# Editing a nanobody against a Paracoccus monooxygenase

Our target is a monooxygenase from Paracoccus, possibly just one domain of it: MQLIVRYTHADPATFRTAFDADAEDRGRNGLTLLQLWREDDGHSWALFQVGNPKAARDYLKGAAAVFAAQAGVTATDAHFVETV

Our starting nanobody, numbered sequentially along its chain, is: DVQLVESGGGLVQPGGSLRLSCAASGRSISTMVMGWFRQAPGKAREFVVAIDWEGKIYDAVSLEGRFTISRDNAKNTVYLQINSLRPEDTAVYYCASIDVEAFGGGRSYKLKVYWGQGTLVTVSS

In silico complex, binder last:
């Protein structure tokens, strides 16, 4: 199971700094970064391996808010996906 | 589509207590994550505490439990109780609301962030 996320952000450098700083907290919630892409100056994409689906959902409901505020993220669109 | 207005800031002495309010309008906060952040002069905005719609609290470990969030959905209002105030707590305090929507039985999530204008807390003799 993986999690694919699109972030809408105000500033790519601010986003990247906060994104890198959030890695330990994501890891504690079973999210391991597989890939990070920049779409344009206002959008980035990330793919995560999901080791604990319940912890990942709890992270998305709560701790992701702290990350979003620090990263200048104004919107997130996240999907749990399976390999086919 | 959510407006947030913080109030209750002011000048307080070290060791004192203060209660901040965040009045929301435009939408009910009952399904949102609500949080408090602060920004001291010349510093980055810092996470203080948040509460989700199920009442789970997320707090910054470095603040040693001196900051307590509560919500009153009937008044569409969130509160921050600040105890044992220190000079380093001097900052503009911001309320944030995060609309987190789950779809497909929790298979998909959408998040939007809204900010208030802030209220100044000054801790000084």

Every structure and effect we discuss comes from a computational model, so treat each as plausible but untested.

## G106R

We begin in the binder's CDR3, where G106 makes a backbone hydrogen bond to the target's R57. Giving it an arginine side chain is predicted to be neutral, and we keep the starting sequence as our working design. The hydrogen bond survives, and the new side chain lies against R57. That also brings positive charges together, so repulsion may cancel whatever the added contact offers.

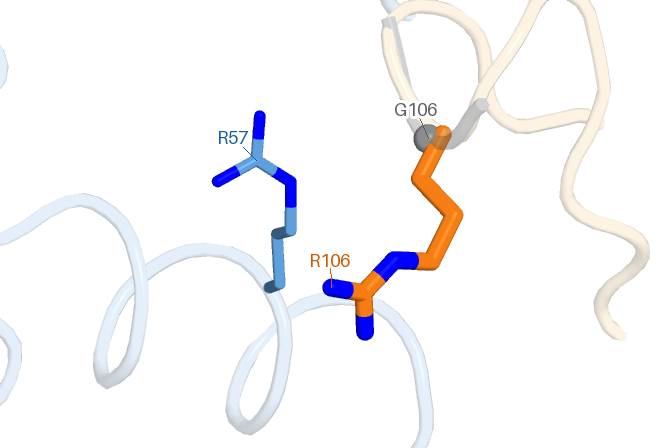
G106R beside the target's R57, with the old residue in gray, the new one in orange and the target in blue. Dashes in these pictures mark polar contacts in a single prediction; the text goes by what most predictions agree on, which may be fewer bonds.

## K110R

Further along CDR3, K110 rests against the target's D77. What if we exchange one positive residue for another? The arginine mutant is a better predicted binder and becomes the working design. R110 forms a salt bridge with D77, perhaps because its longer, forked side chain reaches the carboxylate more easily. The bridge may contribute, though that need not make it essential.

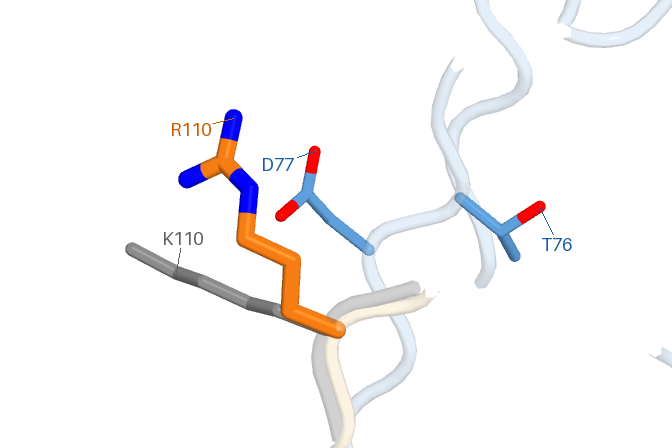
K110R with the target's T76 and D77.

## L111Y

Next door, the binder's L111 touches the target's A64, A65 and T76, and hydrogen-bonds to T76 backbone to backbone. Tyrosine here is expected to reduce affinity, so leucine stays. The tyrosine reaches the target's A68 and hydrogen-bonds to the backbone of its L60. But the backbone bond to T76 disappears, as do those from binder R107 to target F80 and from binder Y109 to target A78. The ring is probably too bulky to let CDR3 pair with the target's strand.

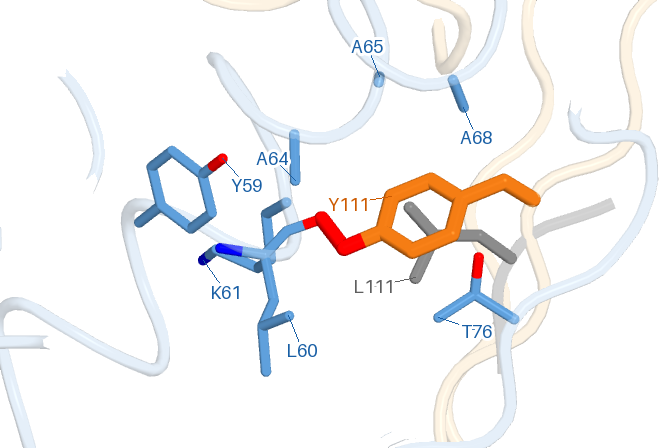
L111Y among target residues including L60, A64, A65, A68 and T76.

## Y109I

Now consider Y109 in CDR3. It nestles among the target's R57, L60, K61 and F80, while its backbone bonds to A78. With isoleucine instead, we get a poorer predicted binder, and we keep tyrosine. The backbone bond holds and the side chain still meets R57 and L60, but it misses K61 and F80. A short, branched group seems unable to span this site.

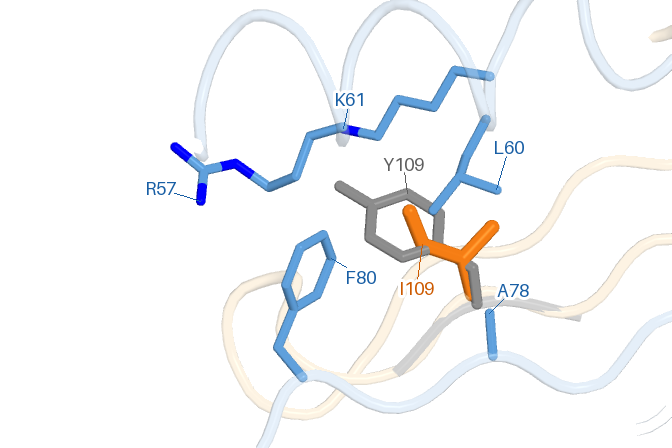
Y109I with the target's R57, L60, K61, A78 and F80.

## Y109W

Let's give the same position tryptophan, again replacing the ring that lies between the target's helix and its F80. Predicted affinity is essentially unchanged, and the working design retains Y109. Tryptophan keeps all of tyrosine's partners, although nearby contacts shift and the bond from binder G106 to target R57 is lost. This suggests that a broad aromatic surface matters more than tyrosine's hydroxyl.

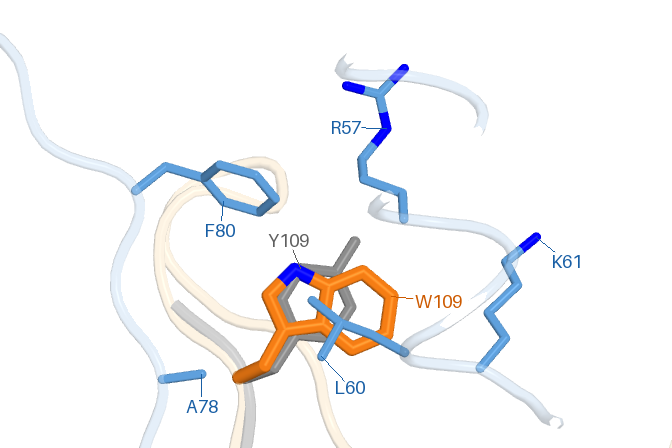
Y109W with the target's R57, L60, K61, A78 and F80.

## V113Y

Toward the end of CDR3, V113 touches the target's A68 and makes a backbone bond with T74. An edit to tyrosine is predicted to be deleterious, and we leave it behind. Locally, the ring keeps those interactions, spreads over the target's V73, T74 and A75, and hydrogen-bonds to T76. Elsewhere, however, the binder's F37, Y58 and L111 lose touch with the target's Q70, G62 and A64, respectively. Making room for the ring may push the binder off the helix.

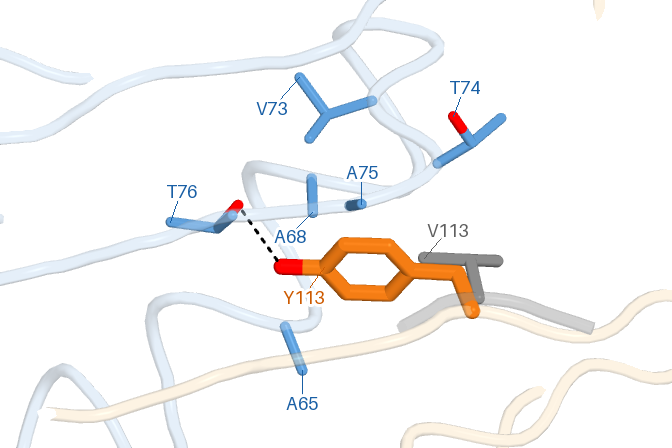
V113Y among the target's A65, A68 and V73 through T76.

## R110P

We return to the binder's R110, salt-bridged to the target's D77, and put in proline. This mutant is a far poorer predicted binder, so arginine remains. The bridge is gone, and proline only grazes the target's T76. The binder's Y58, L111 and W115 also give up contacts with the helix. Proline restricts the backbone, and distortion of the paired stretch of CDR3 is a likelier explanation than the missing charge alone.

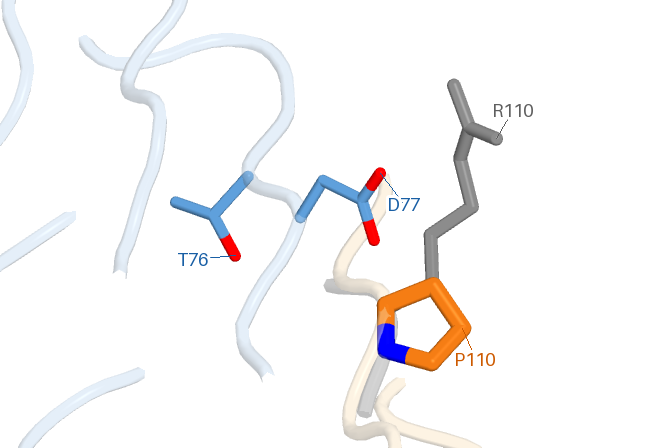
R110P with the target's T76 and D77.

## Y109S

Here serine replaces the binder's Y109, the ring surrounded by the target's R57, L60, K61 and F80. We expect a large drop in affinity from this edit and do not carry it forward. Only the backbone bond to the target's A78 remains at this position, and binder F37 loses target Q70. A small polar side chain presumably leaves the site empty, with nothing else moving in to cover it.

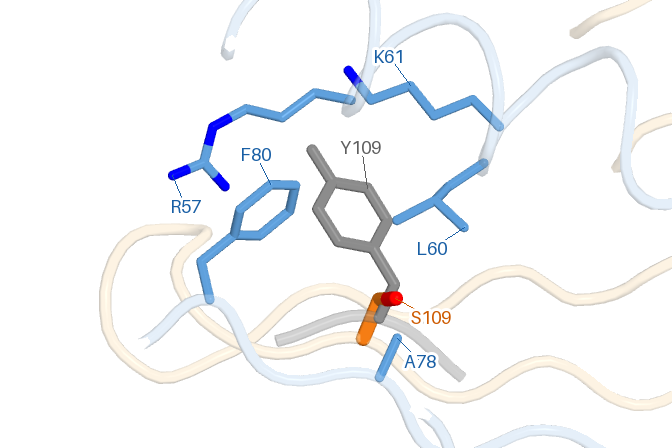
Y109S with the target's R57, L60, K61, A78 and F80.

## L111V

The binder's L111 reaches from the target's T76 across to A64 and A65 on the helix. Shortening it to valine is predicted to be deleterious, and the working design keeps leucine. Valine holds on to T76, backbone bond included, but falls short of both alanines. Taken with the tyrosine mutant, this suggests a space that suits leucine's size closely.

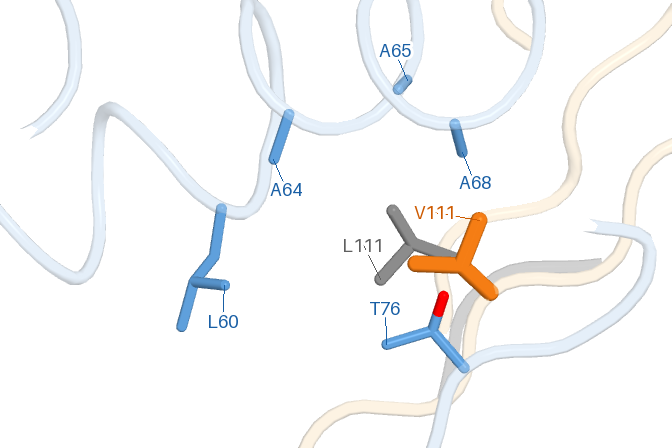
L111V with the target's L60, A64, A65, A68 and T76.

## I98V

Near the start of CDR3, I98 sits against the target's A65. We trim it by a methyl group, to valine. The edit is expected to enhance affinity, and V98 joins R110 in the working design. Valine touches the same alanine, so the contacts do not explain the gain. A smaller side chain may simply fit more comfortably against the helix.

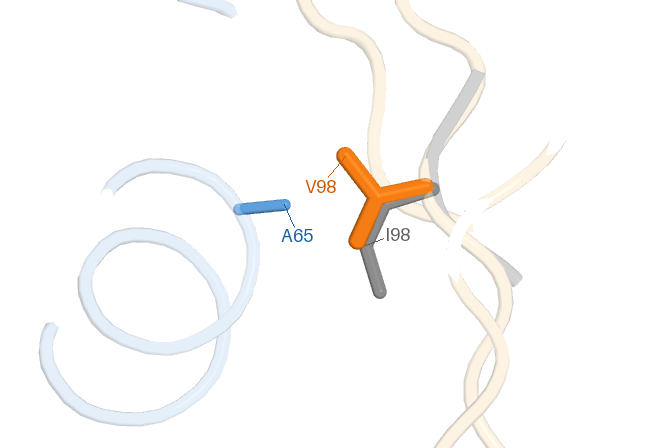
I98V beside the target's A65.

## W53S

Over in CDR2, W53 leans on the target's K61, and this mutant replaces it with serine. The edit is predicted to be beneficial, so S53 enters the working design. Notice that serine makes no lasting contact with the target at all. The contacts offer no clear reason for the improvement, although the bulky tryptophan may have hindered the fit of the surrounding loops.

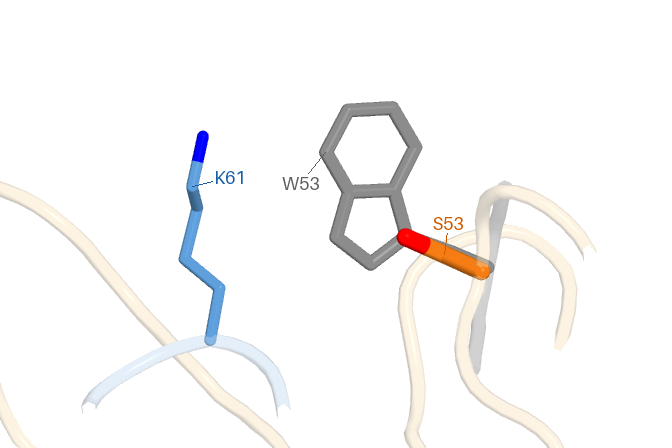
W53S near the target's K61.

## Y58R

Also in CDR2, Y58 now lies across the target's G62, A63 and V66. Arginine in its place gives a poorer predicted binder, and we stay with tyrosine. The new side chain meets G62 and A63 but loses V66. This patch of helix is small-sided and nonpolar, so it probably suits a flat ring better than a flexible, charged chain.

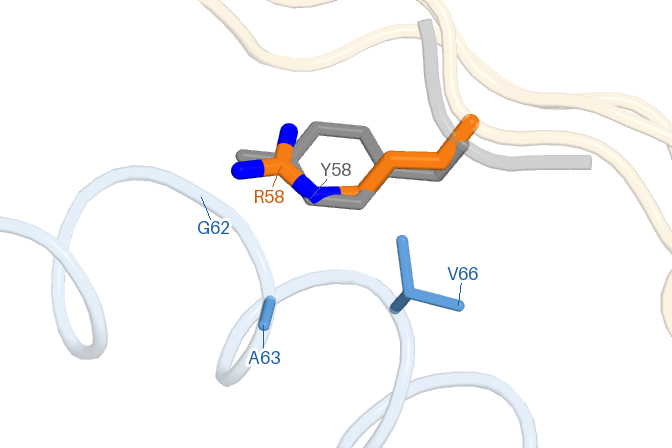
Y58R with the target's G62, A63 and V66.

## R110Y

What happens if tyrosine replaces the binder's R110, the partner of the target's D77? The predicted effect is neutral, and we continue with arginine. There is no salt bridge now, but the ring lies along the target's A75, T76 and D77. That surface contact may make up for the charge pair, which is evidently dispensable in the model.

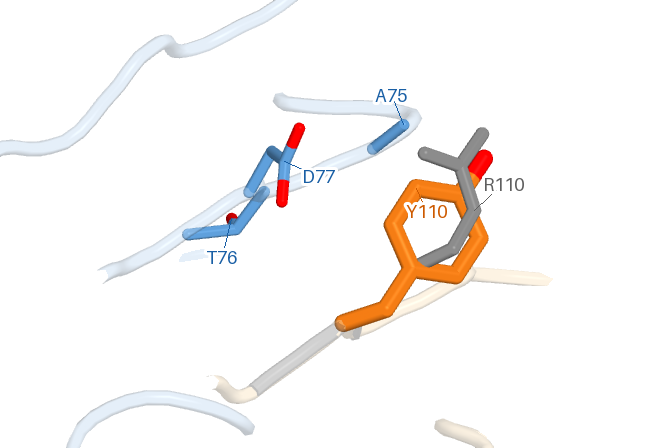
R110Y with the target's A75, T76 and D77.

## Y58I

Back at the binder's Y58, which covers the target's G62, A63 and V66, we try isoleucine. Affinity is expected to fall, so the working design is unchanged. Isoleucine keeps G62 and V66 but lets go of A63. Being hydrophobic is apparently not enough, and the side chain may also need tyrosine's breadth.

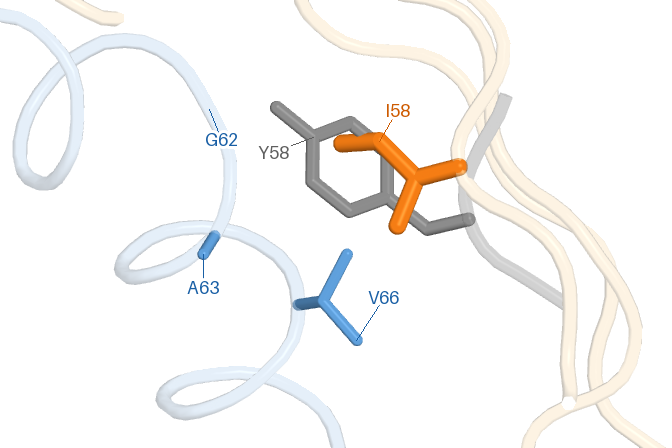
Y58I with the target's G62, A63 and V66.

## Y109L

This mutant puts leucine at the binder's Y109, whose ring touches the target's R57, L60, K61 and F80. It is a poorer predicted binder, and we set it aside. Leucine preserves the backbone bond to the target's A78 and reaches L60, K61 and F80, but misses R57. Like isoleucine, it seems to fill only part of the space an aromatic ring occupies.

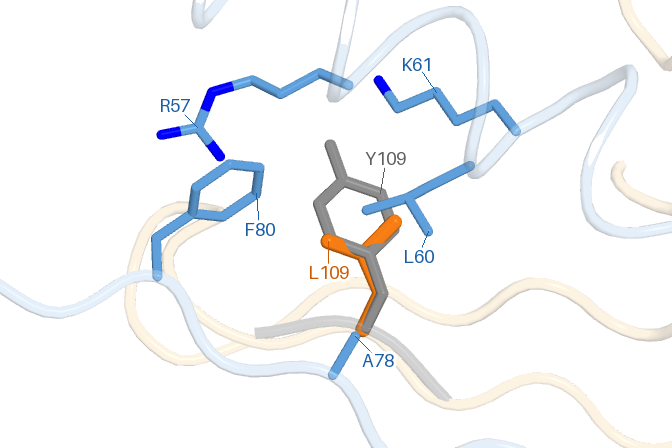
Y109L with the target's R57, L60, K61, A78 and F80.

## R110W

Now tryptophan takes the place of the binder's R110, which pairs with the target's D77. The model predicts no real change in affinity, and arginine stays. Tryptophan merely brushes the target's A75 and T76, so the contacts do not explain how it keeps level. The position appears tolerant of quite different large side chains.

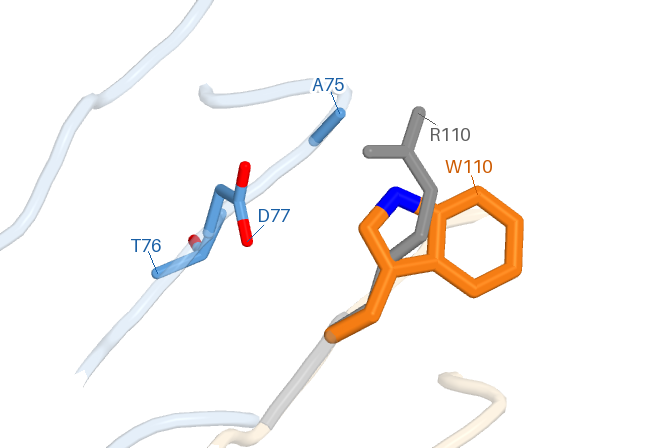
R110W with the target's A75, T76 and D77.

## Y109G

Suppose we remove the side chain of the binder's Y109, and with it the ring against the target's R57, L60, K61 and F80. Glycine is predicted to be deleterious, though less severely than serine, and we keep tyrosine. The backbone bond to the target's A78 persists, while the binder's V100, L111 and V113 lose helix contacts. Meanwhile, the binder's F103 moves onto the target's L60, A78 and F80. That substitute ring may soften the loss.

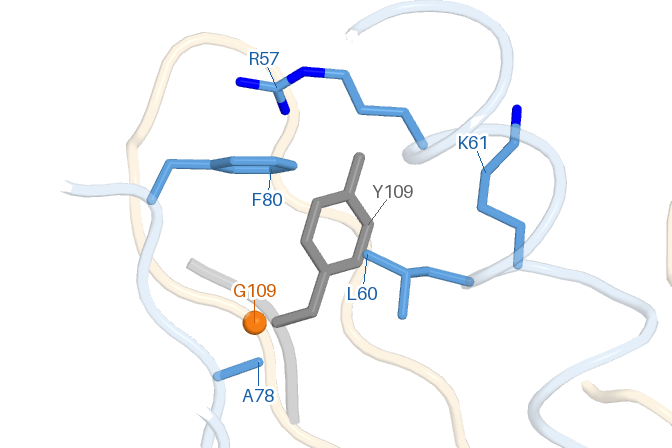
Y109G with the target's R57, L60, K61, A78 and F80.

## Y58H

Histidine offers a different ring for the binder's Y58, which rests on the target's G62, A63 and V66. This edit is expected to reduce affinity and is not adopted. Histidine touches G62 and V66 but not A63. Each replacement we have tried here leaves part of the patch uncovered, which may be why tyrosine is favored.

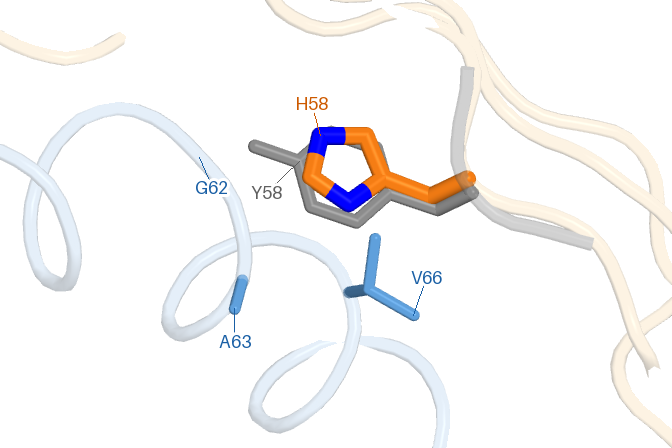
Y58H with the target's G62, A63 and V66.

## K112P

In CDR3, K112 only lightly touches the target's T74, and we change it to proline. The edit is predicted to be strongly deleterious, so lysine stays. Proline makes the same faint contact, but the binder's Y109, L111 and V113 lose the target's K61, A65 and A68, respectively. As at position 110, proline probably bends the backbone that holds those side chains in place.

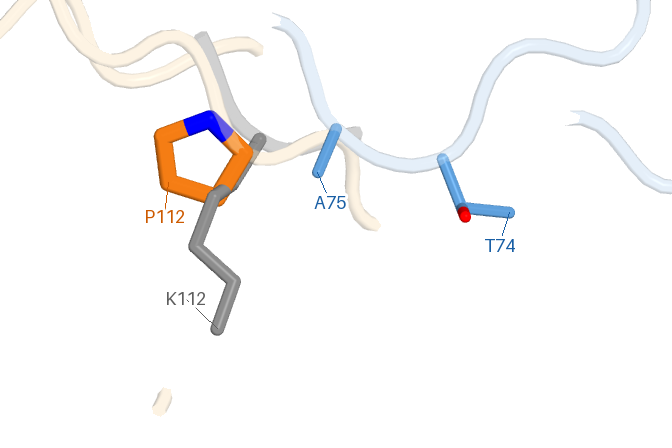
K112P with the target's T74 and A75.

## The resulting design

Our best design carries K110R, I98V and W53S. It is a far better predicted binder than the starting nanobody, and the model is confident in its interface.

Its sequence is: DVQLVESGGGLVQPGGSLRLSCAASGRSISTMVMGWFRQAPGKAREFVVAIDSEGKIYDAVSLEGRFTISRDNAKNTVYLQINSLRPEDTAVYYCASVDVEAFGGGRSYRLKVYWGQGTLVTVSS

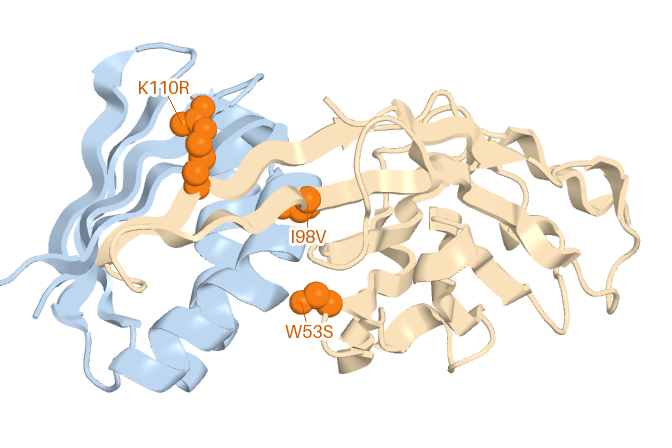
The whole final complex, with the target in pale blue, the binder in pale orange and the side chains that differ from the start as orange spheres.

## What this target wants from a binder

The predictions favor a CDR3 that runs alongside the target's strand, with binder residues 107, 109, 111 and 113 bonding through their backbones to target F80, A78, T76 and T74. From that stretch, side chains reach the target's helix. Binder position 109 needs a large aromatic, tyrosine or tryptophan. Position 111 does best with leucine, and 113 prefers valine to tyrosine. At 110, arginine is favored over lysine opposite the target's D77, but tyrosine and tryptophan do about as well.

On the helix, the model prefers tyrosine at binder position 58, across target G62, A63 and V66. It also prefers smaller residues than we started with at binder positions 98 and 53, namely valine and serine. The binder's V33, F37, F47 and W115 complete this face, although we have not varied them.

Above all, the predictions argue against proline within the paired stretch of CDR3 and against shrinking its aromatic anchor at 109. They also discourage extra bulk at 111 or 113, where new local contacts come at the expense of the wider interface.